Scientist: The target is an antibiotic biosynthesis monooxygenase from Novosphingobium, or possibly one domain of it: MTFAKQYVLTAAEDKVTDLKLALLALAIRVRSIPGASGVEVLQDRDDPANFLFIEHWDSAEAHQSGGKLLGKEAFAPIMGAIGAPPKAYSLDSLMD

The starting nanobody, numbered sequentially like the target, is: EVQLVESGGGLVQAGGSLRLSCVASGIPIDDLYLAWYRQPPGNERDWVATIFGGRIFYADSVKGRFTVSRDNAKNTLYLQMNSLEPEDTATYYCWDLFMDIWGQGTLVTVSS

This is the structural model for those sequences.
Amino acid sequence: MTFAKQYVLTAAEDKVTDLKLALLALAIRVRSIPGASGVEVLQDRDDPANFLFIEHWDSAEAHQSGGKLLGKEAFAPIMGAIGAPPKAYSLDSLMD
Amino acid sequence: EVQLVESGGGLVQAGGSLRLSCVASGIPIDDLYLAWYRQPPGNERDWVATIFGGRIFYADSVKGRFTVSRDNAKNTLYLQMNSLEPEDTATYYCWDLFMDIWGQGTLVTVSS
């Protein structure tokens, strides 16, 4: 019934800490959006430049509405810290 | 009410060129984080190129042949495709990363 959005992000050279902090700040912002039910921020233990950012939403529509609420400035620190385009996945949560 | 609409696809001979357009409505294109994808017949969608924060990234298979540009006054993203090969035959899509909005696609057919 619920929707998940997963992003795979790779930090630019010397930007691992910047990306980590930016993702943690974004997670706080996302958790406050109506219809957001959780956020996970994960770092790859074998390649610390790689991160997963997983958003859990009540529906795909809640996710799209939430994106409009965040505005451009919420993403700017992330865009400044990544070294490759993020990969995104739209997922069904199977544990419901 | 944000929409992305692709155009400019068609039939072209190998070695030829096409320019695709992706027109955004409902939001300034500068507020979107856009990519081009393509889906060859009977296959999965493949990433082609991404533009964000003034940075442009290309898949290895298209580097040197395809160029992304943006015209904020026309609210339009472009994909200039040169030196086309039959393997470039696909439906080309414009996509926004954060809102997860896809256009309807525009078909490009490259004949040998």

Colleague: All the structures and binding outcomes here come from computation rather than measurement.

Scientist: The first replacement is D31W, in the nanobody's CDR1, where aspartate forms a salt bridge with target K72. What happens?

Colleague: Predicted binding is about the same. Tryptophan lies against K72, so contact with the lysine's hydrocarbon stem may offset the lost charge pair. The starting design remains the running best.

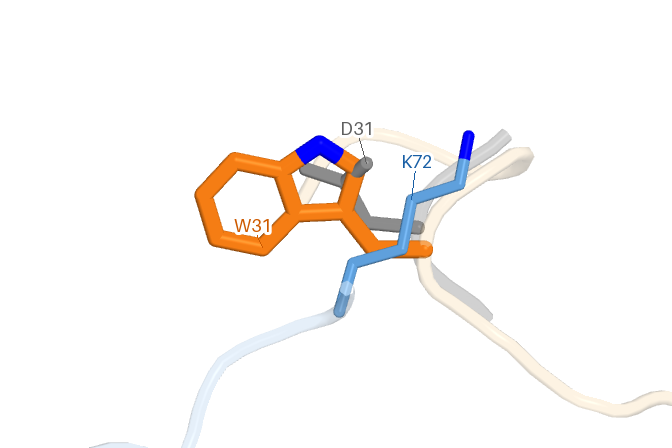
D31W beside K72, with the old side chain gray, the new one orange and target residues blue. Throughout, dashed lines are the polar contacts of just the one model drawn; the description keeps to bonds found in a majority of the models.

Scientist: Next come Y33N and, in CDR2, F57Y. Y33 rests on target F75 and M79, and F57 on target A84 and P85.

Colleague: The modelled interface holds level, so neither is kept. N33 only grazes M79, while Y57 preserves the old ring's contacts. Tyrosine at 33 seems dispensable here.

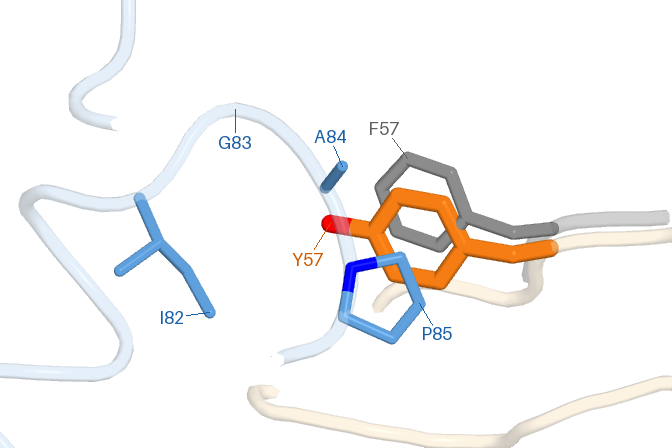
F57Y with target I82, G83, A84 and P85.

Scientist: What about F57N with R55L? That removes the same ring, plus an arginine that hydrogen-bonds to the target backbone at M79 and I82.

Colleague: There is no clear predicted change, and we keep neither. Both new residues merely brush the target, but the pose shifts, bringing binder W47 onto target A84 and binder W95 onto P85, which may compensate.

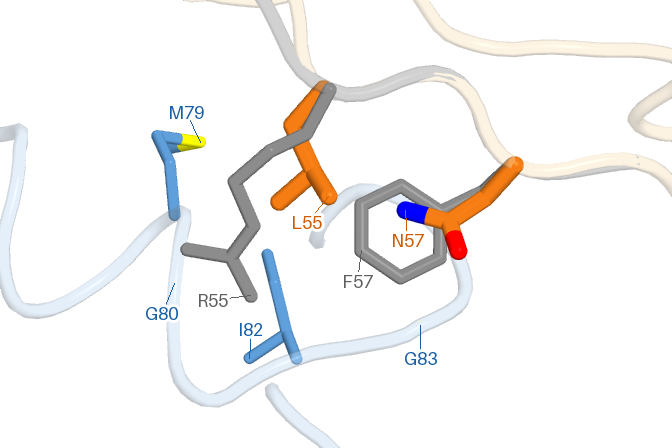
F57N and R55L near target M79, G80, I82 and G83, with the old binder laid onto the new pose.

Scientist: And F57W alone, where phenylalanine covers target A84 and P85?

Colleague: That is predicted to bind more tightly and becomes the running best. Tryptophan spans the target loop from I82 through P85. Its broader ring probably buries more of this flat, largely nonpolar stretch.

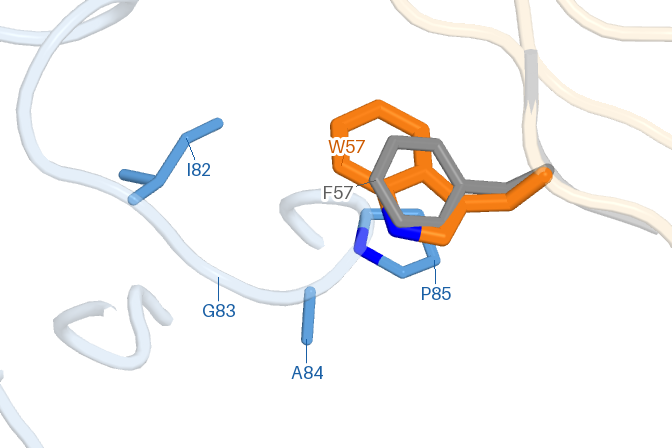
F57W against target I82, G83, A84 and P85.

Scientist: In this design D31 only skims target K72. What does D31M do?

Colleague: Predicted binding is unmoved, so aspartate stays. Methionine settles against K72, but that nonpolar contact apparently adds little, as with the earlier tryptophan.

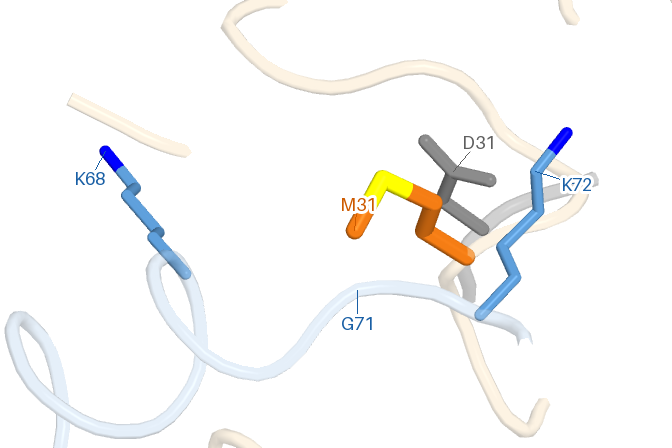
D31M near target K68, G71 and K72.

Scientist: This round pairs W57F with F98Y in CDR3. W57 covers the target's I82–P85 loop, and F98 meets target Y7 and F75.

Colleague: It's a predicted draw, and the running best stands. F57 loses G83, while Y98 trades its aromatic neighbors for hydrogen bonds with target K5, H63 and G67. Those may make up for the smaller ring at 57.

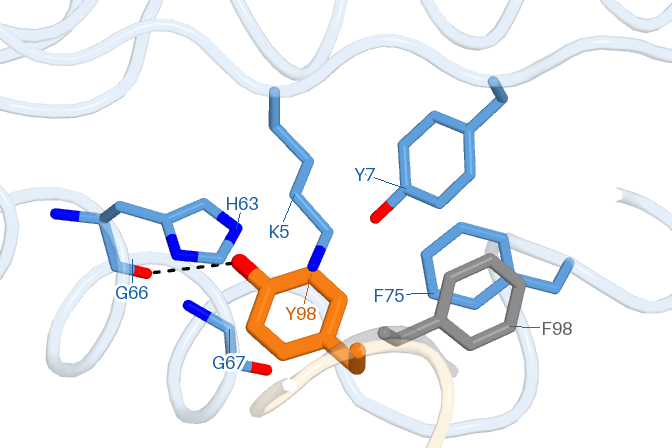
F98Y among target K5, Y7, H63, G67 and F75.

Scientist: Suppose W57F, on that same loop, comes with M99I, where methionine touches target Q64?

Colleague: The pair is predicted to impair binding and is dropped. I99 still meets Q64, but F57 retains only A84 and P85. Reduced loop coverage is a plausible cause, though isoleucine could contribute.

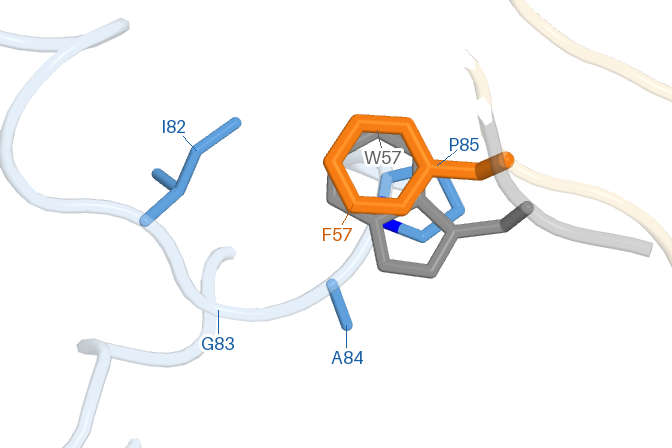
W57F beside target I82, G83, A84 and P85.

Scientist: Now W57Y at the loop, plus L97M. L97 contacts target Y7, P86 and A88, and makes a backbone hydrogen bond with K5.

Colleague: The modelled interface deteriorates, so both are discarded. M97 reproduces leucine's contacts, but Y57 gives up I82 and G83, and binder R55 loses its bond to I82. That points tentatively to position 57.

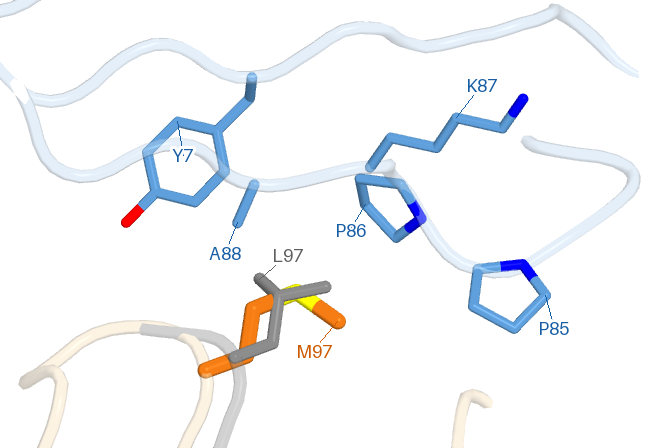
L97M with target Y7, P86 and A88.

Scientist: How do G53A and D100E fare? G53 hardly reaches target M79, while D100 forms a salt bridge with target K5 and a hydrogen bond with S90.

Colleague: They give a predicted loss and aren't retained. A53 meets M79 and E100 preserves both polar links, but binder F52 slips off target I82 and P86. Either added bulk could be disturbing the fit.

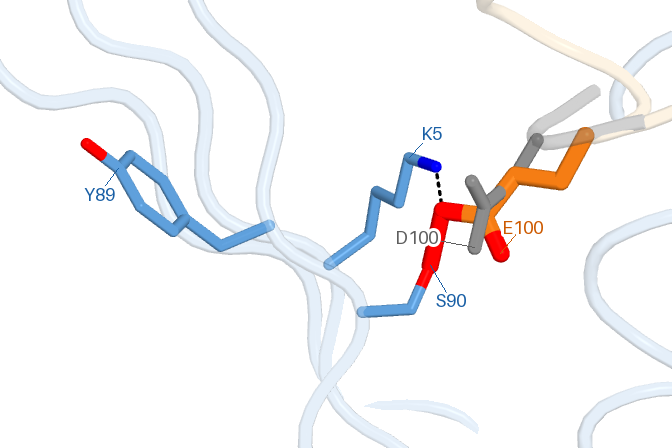
D100E near target K5, Y89 and S90.

Scientist: Then W57F with L97F, changing the residue over the target loop and the one against target Y7, P86 and A88?

Colleague: This version is predicted to bind more weakly and is set aside. F57 misses I82, F97 lacks the backbone bond to K5, and binder F98 leaves target Y7. Crowding at 97 or thinner loop coverage could explain it.

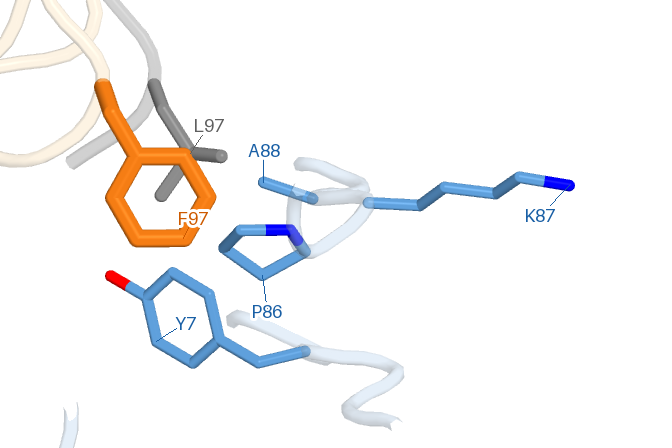
L97F beside target Y7, P86 and A88.

Scientist: In CDR2, T50 touches target P85, and F52 touches M79, I82 and P86. What comes of T50V with F52I?

Colleague: Predicted binding stays comparable, leaving the running best in place. V50 keeps P85, and I52 keeps M79 and P86. An aliphatic side chain seems able to do much of the ring's job.

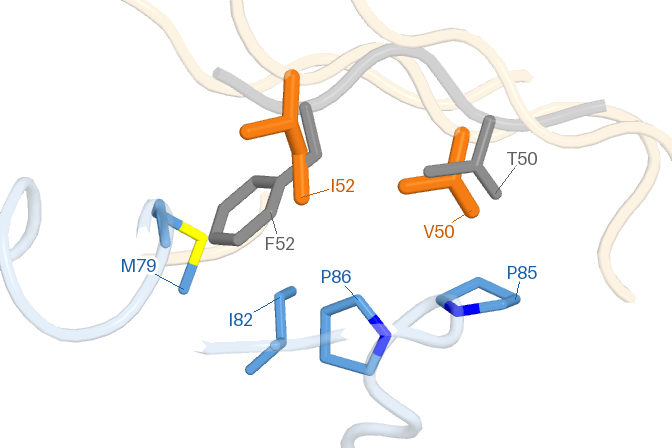
F52I and T50V with target M79, I82, P85 and P86.

Scientist: What if F52G removes that side chain altogether, while Y33R replaces the tyrosine against target M79?

Colleague: We get a predicted loss, and neither carries forward. R33 reaches F75 and M79, but G52 leaves only a faint touch on M79. Emptying a hydrophobic site and placing a charge beside it could both be costly.

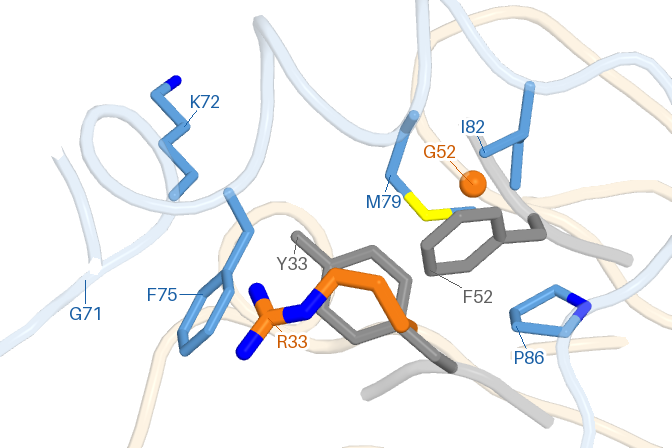
Y33R and F52G near target F75, M79, I82 and P86.

Scientist: Next are Y33L and F98L, at the residues meeting target M79 and target Y7 and F75, respectively.

Colleague: The modelled interface is about as good as before, so the running best is unchanged. L33 contacts P86 instead, while L98 keeps both aromatic neighbors and adds a backbone bond with H63. Nonpolar bulk may suffice here.

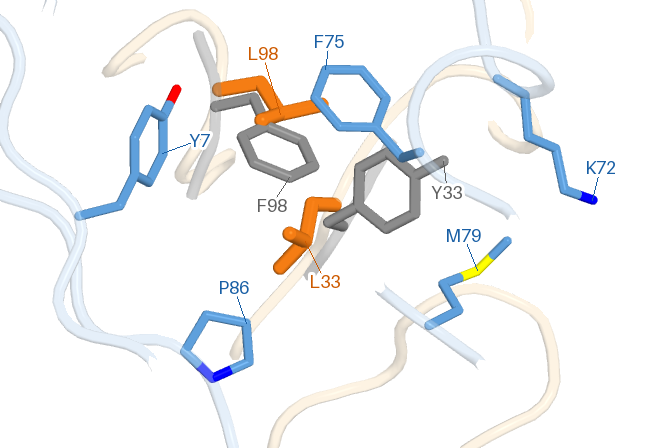
F98L and Y33L with target Y7, F75, M79 and P86.

Scientist: How about D31W with Y33I? D31 is just within reach of target K72, and Y33 leans on M79.

Colleague: Together they are predicted to improve binding, giving a new running best. W31 lies along target K68, G71 and K72, and I33 meets P86. D31W alone made no difference in the starting design, so its broader contact may depend on the smaller neighbor at 33, or on W57.

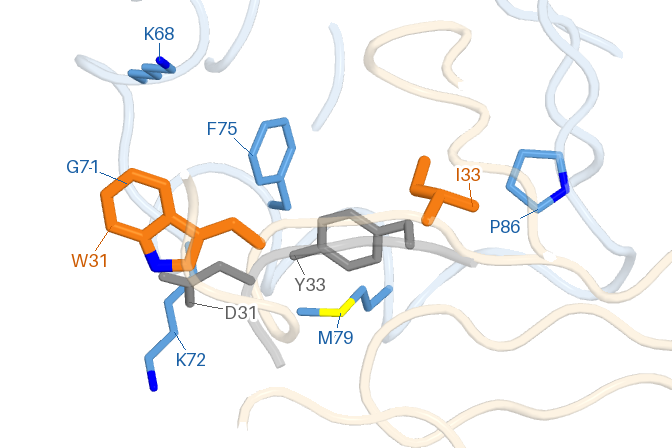
D31W and Y33I among target K68, G71, K72, M79 and P86.

Scientist: From there, consider I33Y and M99G. I33 touches target P86, and M99 touches Q64 and K68.

Colleague: Binding is predicted to weaken, so both go. Y33 returns to F75 and M79, binder W57 loses target P86, and G99 abandons methionine's contacts. Glycine may also loosen CDR3, but the two effects can't be separated.

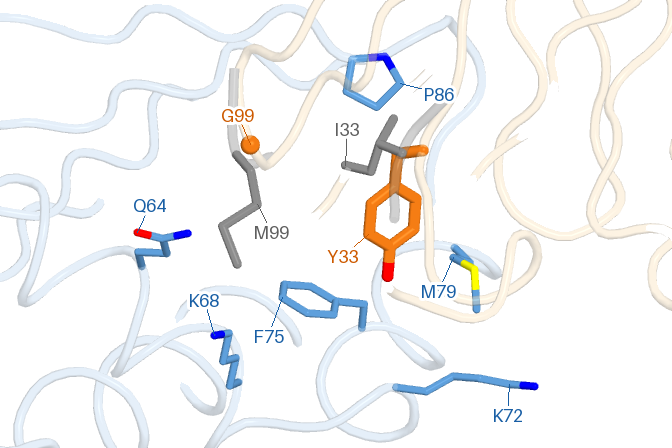
I33Y and M99G near target Q64, K68, F75, M79 and P86.

Scientist: And G26K with T50I? G26 in CDR1 sits at the fringe of target K68, and T50 against P85.

Colleague: The modelled interface deteriorates, and we keep neither. K26 finds no lasting partner, I50 still meets P85, and binder W57 loses target G83. Repulsion between the lysines or crowding from isoleucine is possible, though the contacts don't settle it.

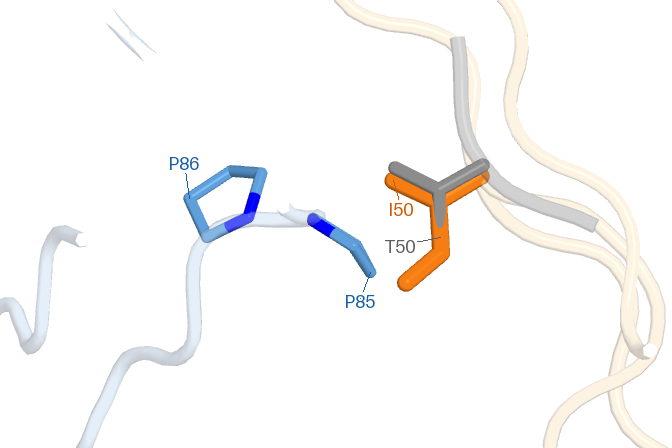
T50I beside target P85 and P86.

Scientist: This round brings I33P and M99L, again at the residues touching target P86 and target Q64 and K68.

Colleague: It's a predicted gain, and the pair joins the running best. P33 itself scarcely meets P86, but binder W31 now reaches target F75 and M79, and L99 makes a backbone hydrogen bond with Q64. Proline may shape CDR1 so tryptophan covers the patch tyrosine once held, though leucine could share the credit.

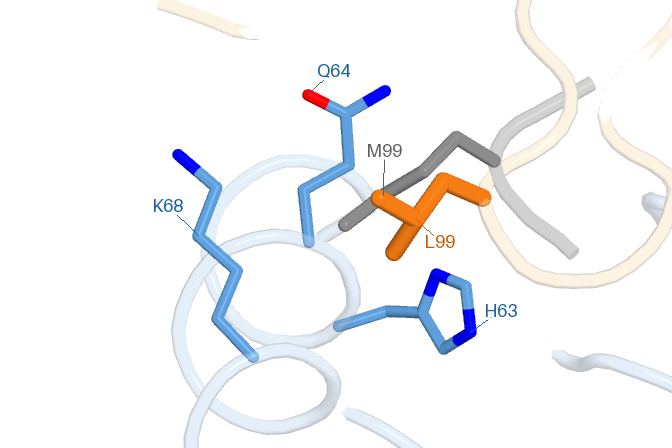
M99L with target H63, Q64 and K68.

Scientist: What about D30G with D100E? Here D30 has a salt bridge with target K72, and D100 hydrogen-bonds to S90.

Colleague: This is predicted to bind much more weakly and is rejected. E100 keeps S90 and even pairs with K5, but G30 loses K72, while binder W31 and F52 lose target M79 and I78, respectively. Glycine may unsettle CDR1, although D100E also featured in an earlier predicted loss.

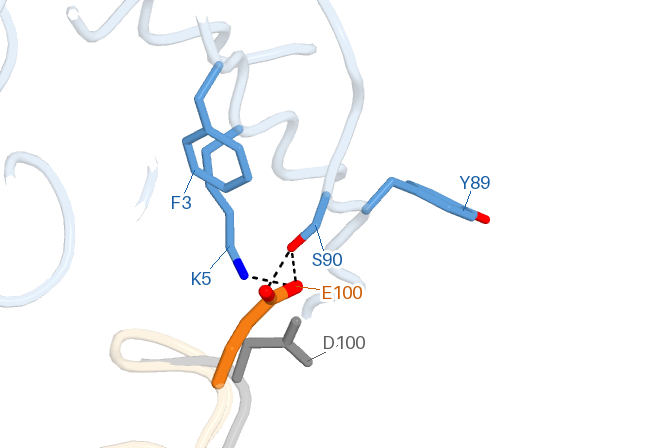
D100E near target F3, K5, Y89 and S90.

Scientist: Now R55S and L97V. R55 hydrogen-bonds to the backbone of target I82. L97 contacts target P86 and A88, with a backbone bond to K5.

Colleague: The modelled interface improves, and both are kept. S55 has no persistent contact and V97 retains only P86. However, binder L32 gains target F75, and binder P33 and F98 gain P86, so smaller side chains may let their neighbors settle closer. D30's salt bridge disappears too, suggesting it isn't essential.

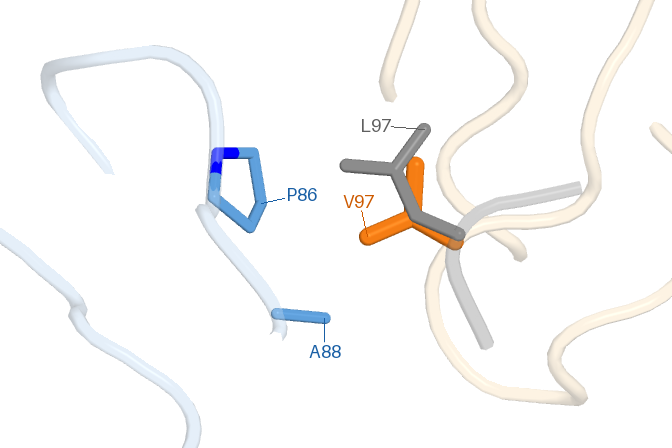
L97V beside target P86 and A88.

Scientist: Which design is best overall?

Colleague: That last one, predicted to bind far more tightly than the start. It carries D31W, Y33P, R55S, F57W, L97V and M99L: EVQLVESGGGLVQAGGSLRLSCVASGIPIDWLPLAWYRQPPGNERDWVATIFGGSIWYADSVKGRFTVSRDNAKNTLYLQMNSLEPEDTATYYCWDVFLDIWGQGTLVTVSS

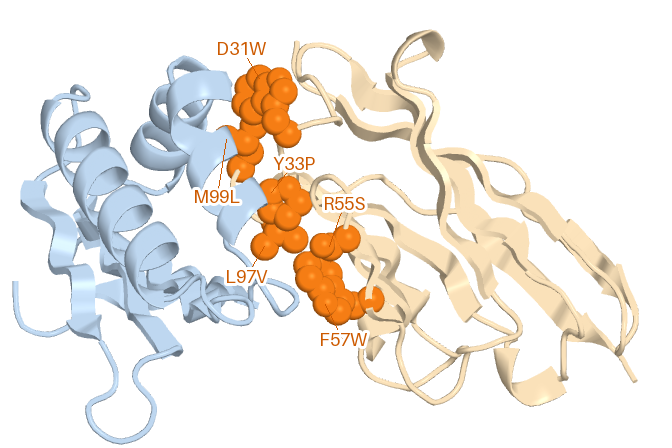
The final complex, with the target pale blue, the binder pale orange and side chains that differ from the start as orange spheres.

Scientist: So what does this target want from a binder?

Colleague: The predictions favor broad nonpolar coverage of its F75–M79 helix and I82–P86 loop. Tryptophan at binder position 57 has the clearest support, since it gives a predicted gain on its own. Tryptophan at 31 covers the helix when paired with a compact residue such as proline at 33. Position 52 suits a substantial hydrophobic side chain between helix and loop, while binder W47 and T50 flank target P85.

In CDR3, they favor a small aliphatic residue at 97, leucine at 99, and a bulky residue at 98, where phenylalanine meets target Y7, L9, F75 and P86. Aspartate at 100 supplies polar links to target K5 and S90, whereas arginine at 55 appears unnecessary.

They argue against smaller rings at 57, glycine at 30, 52 or 99, and glutamate at 100. Most of those warnings come from paired replacements, so each is a caution rather than an isolated effect.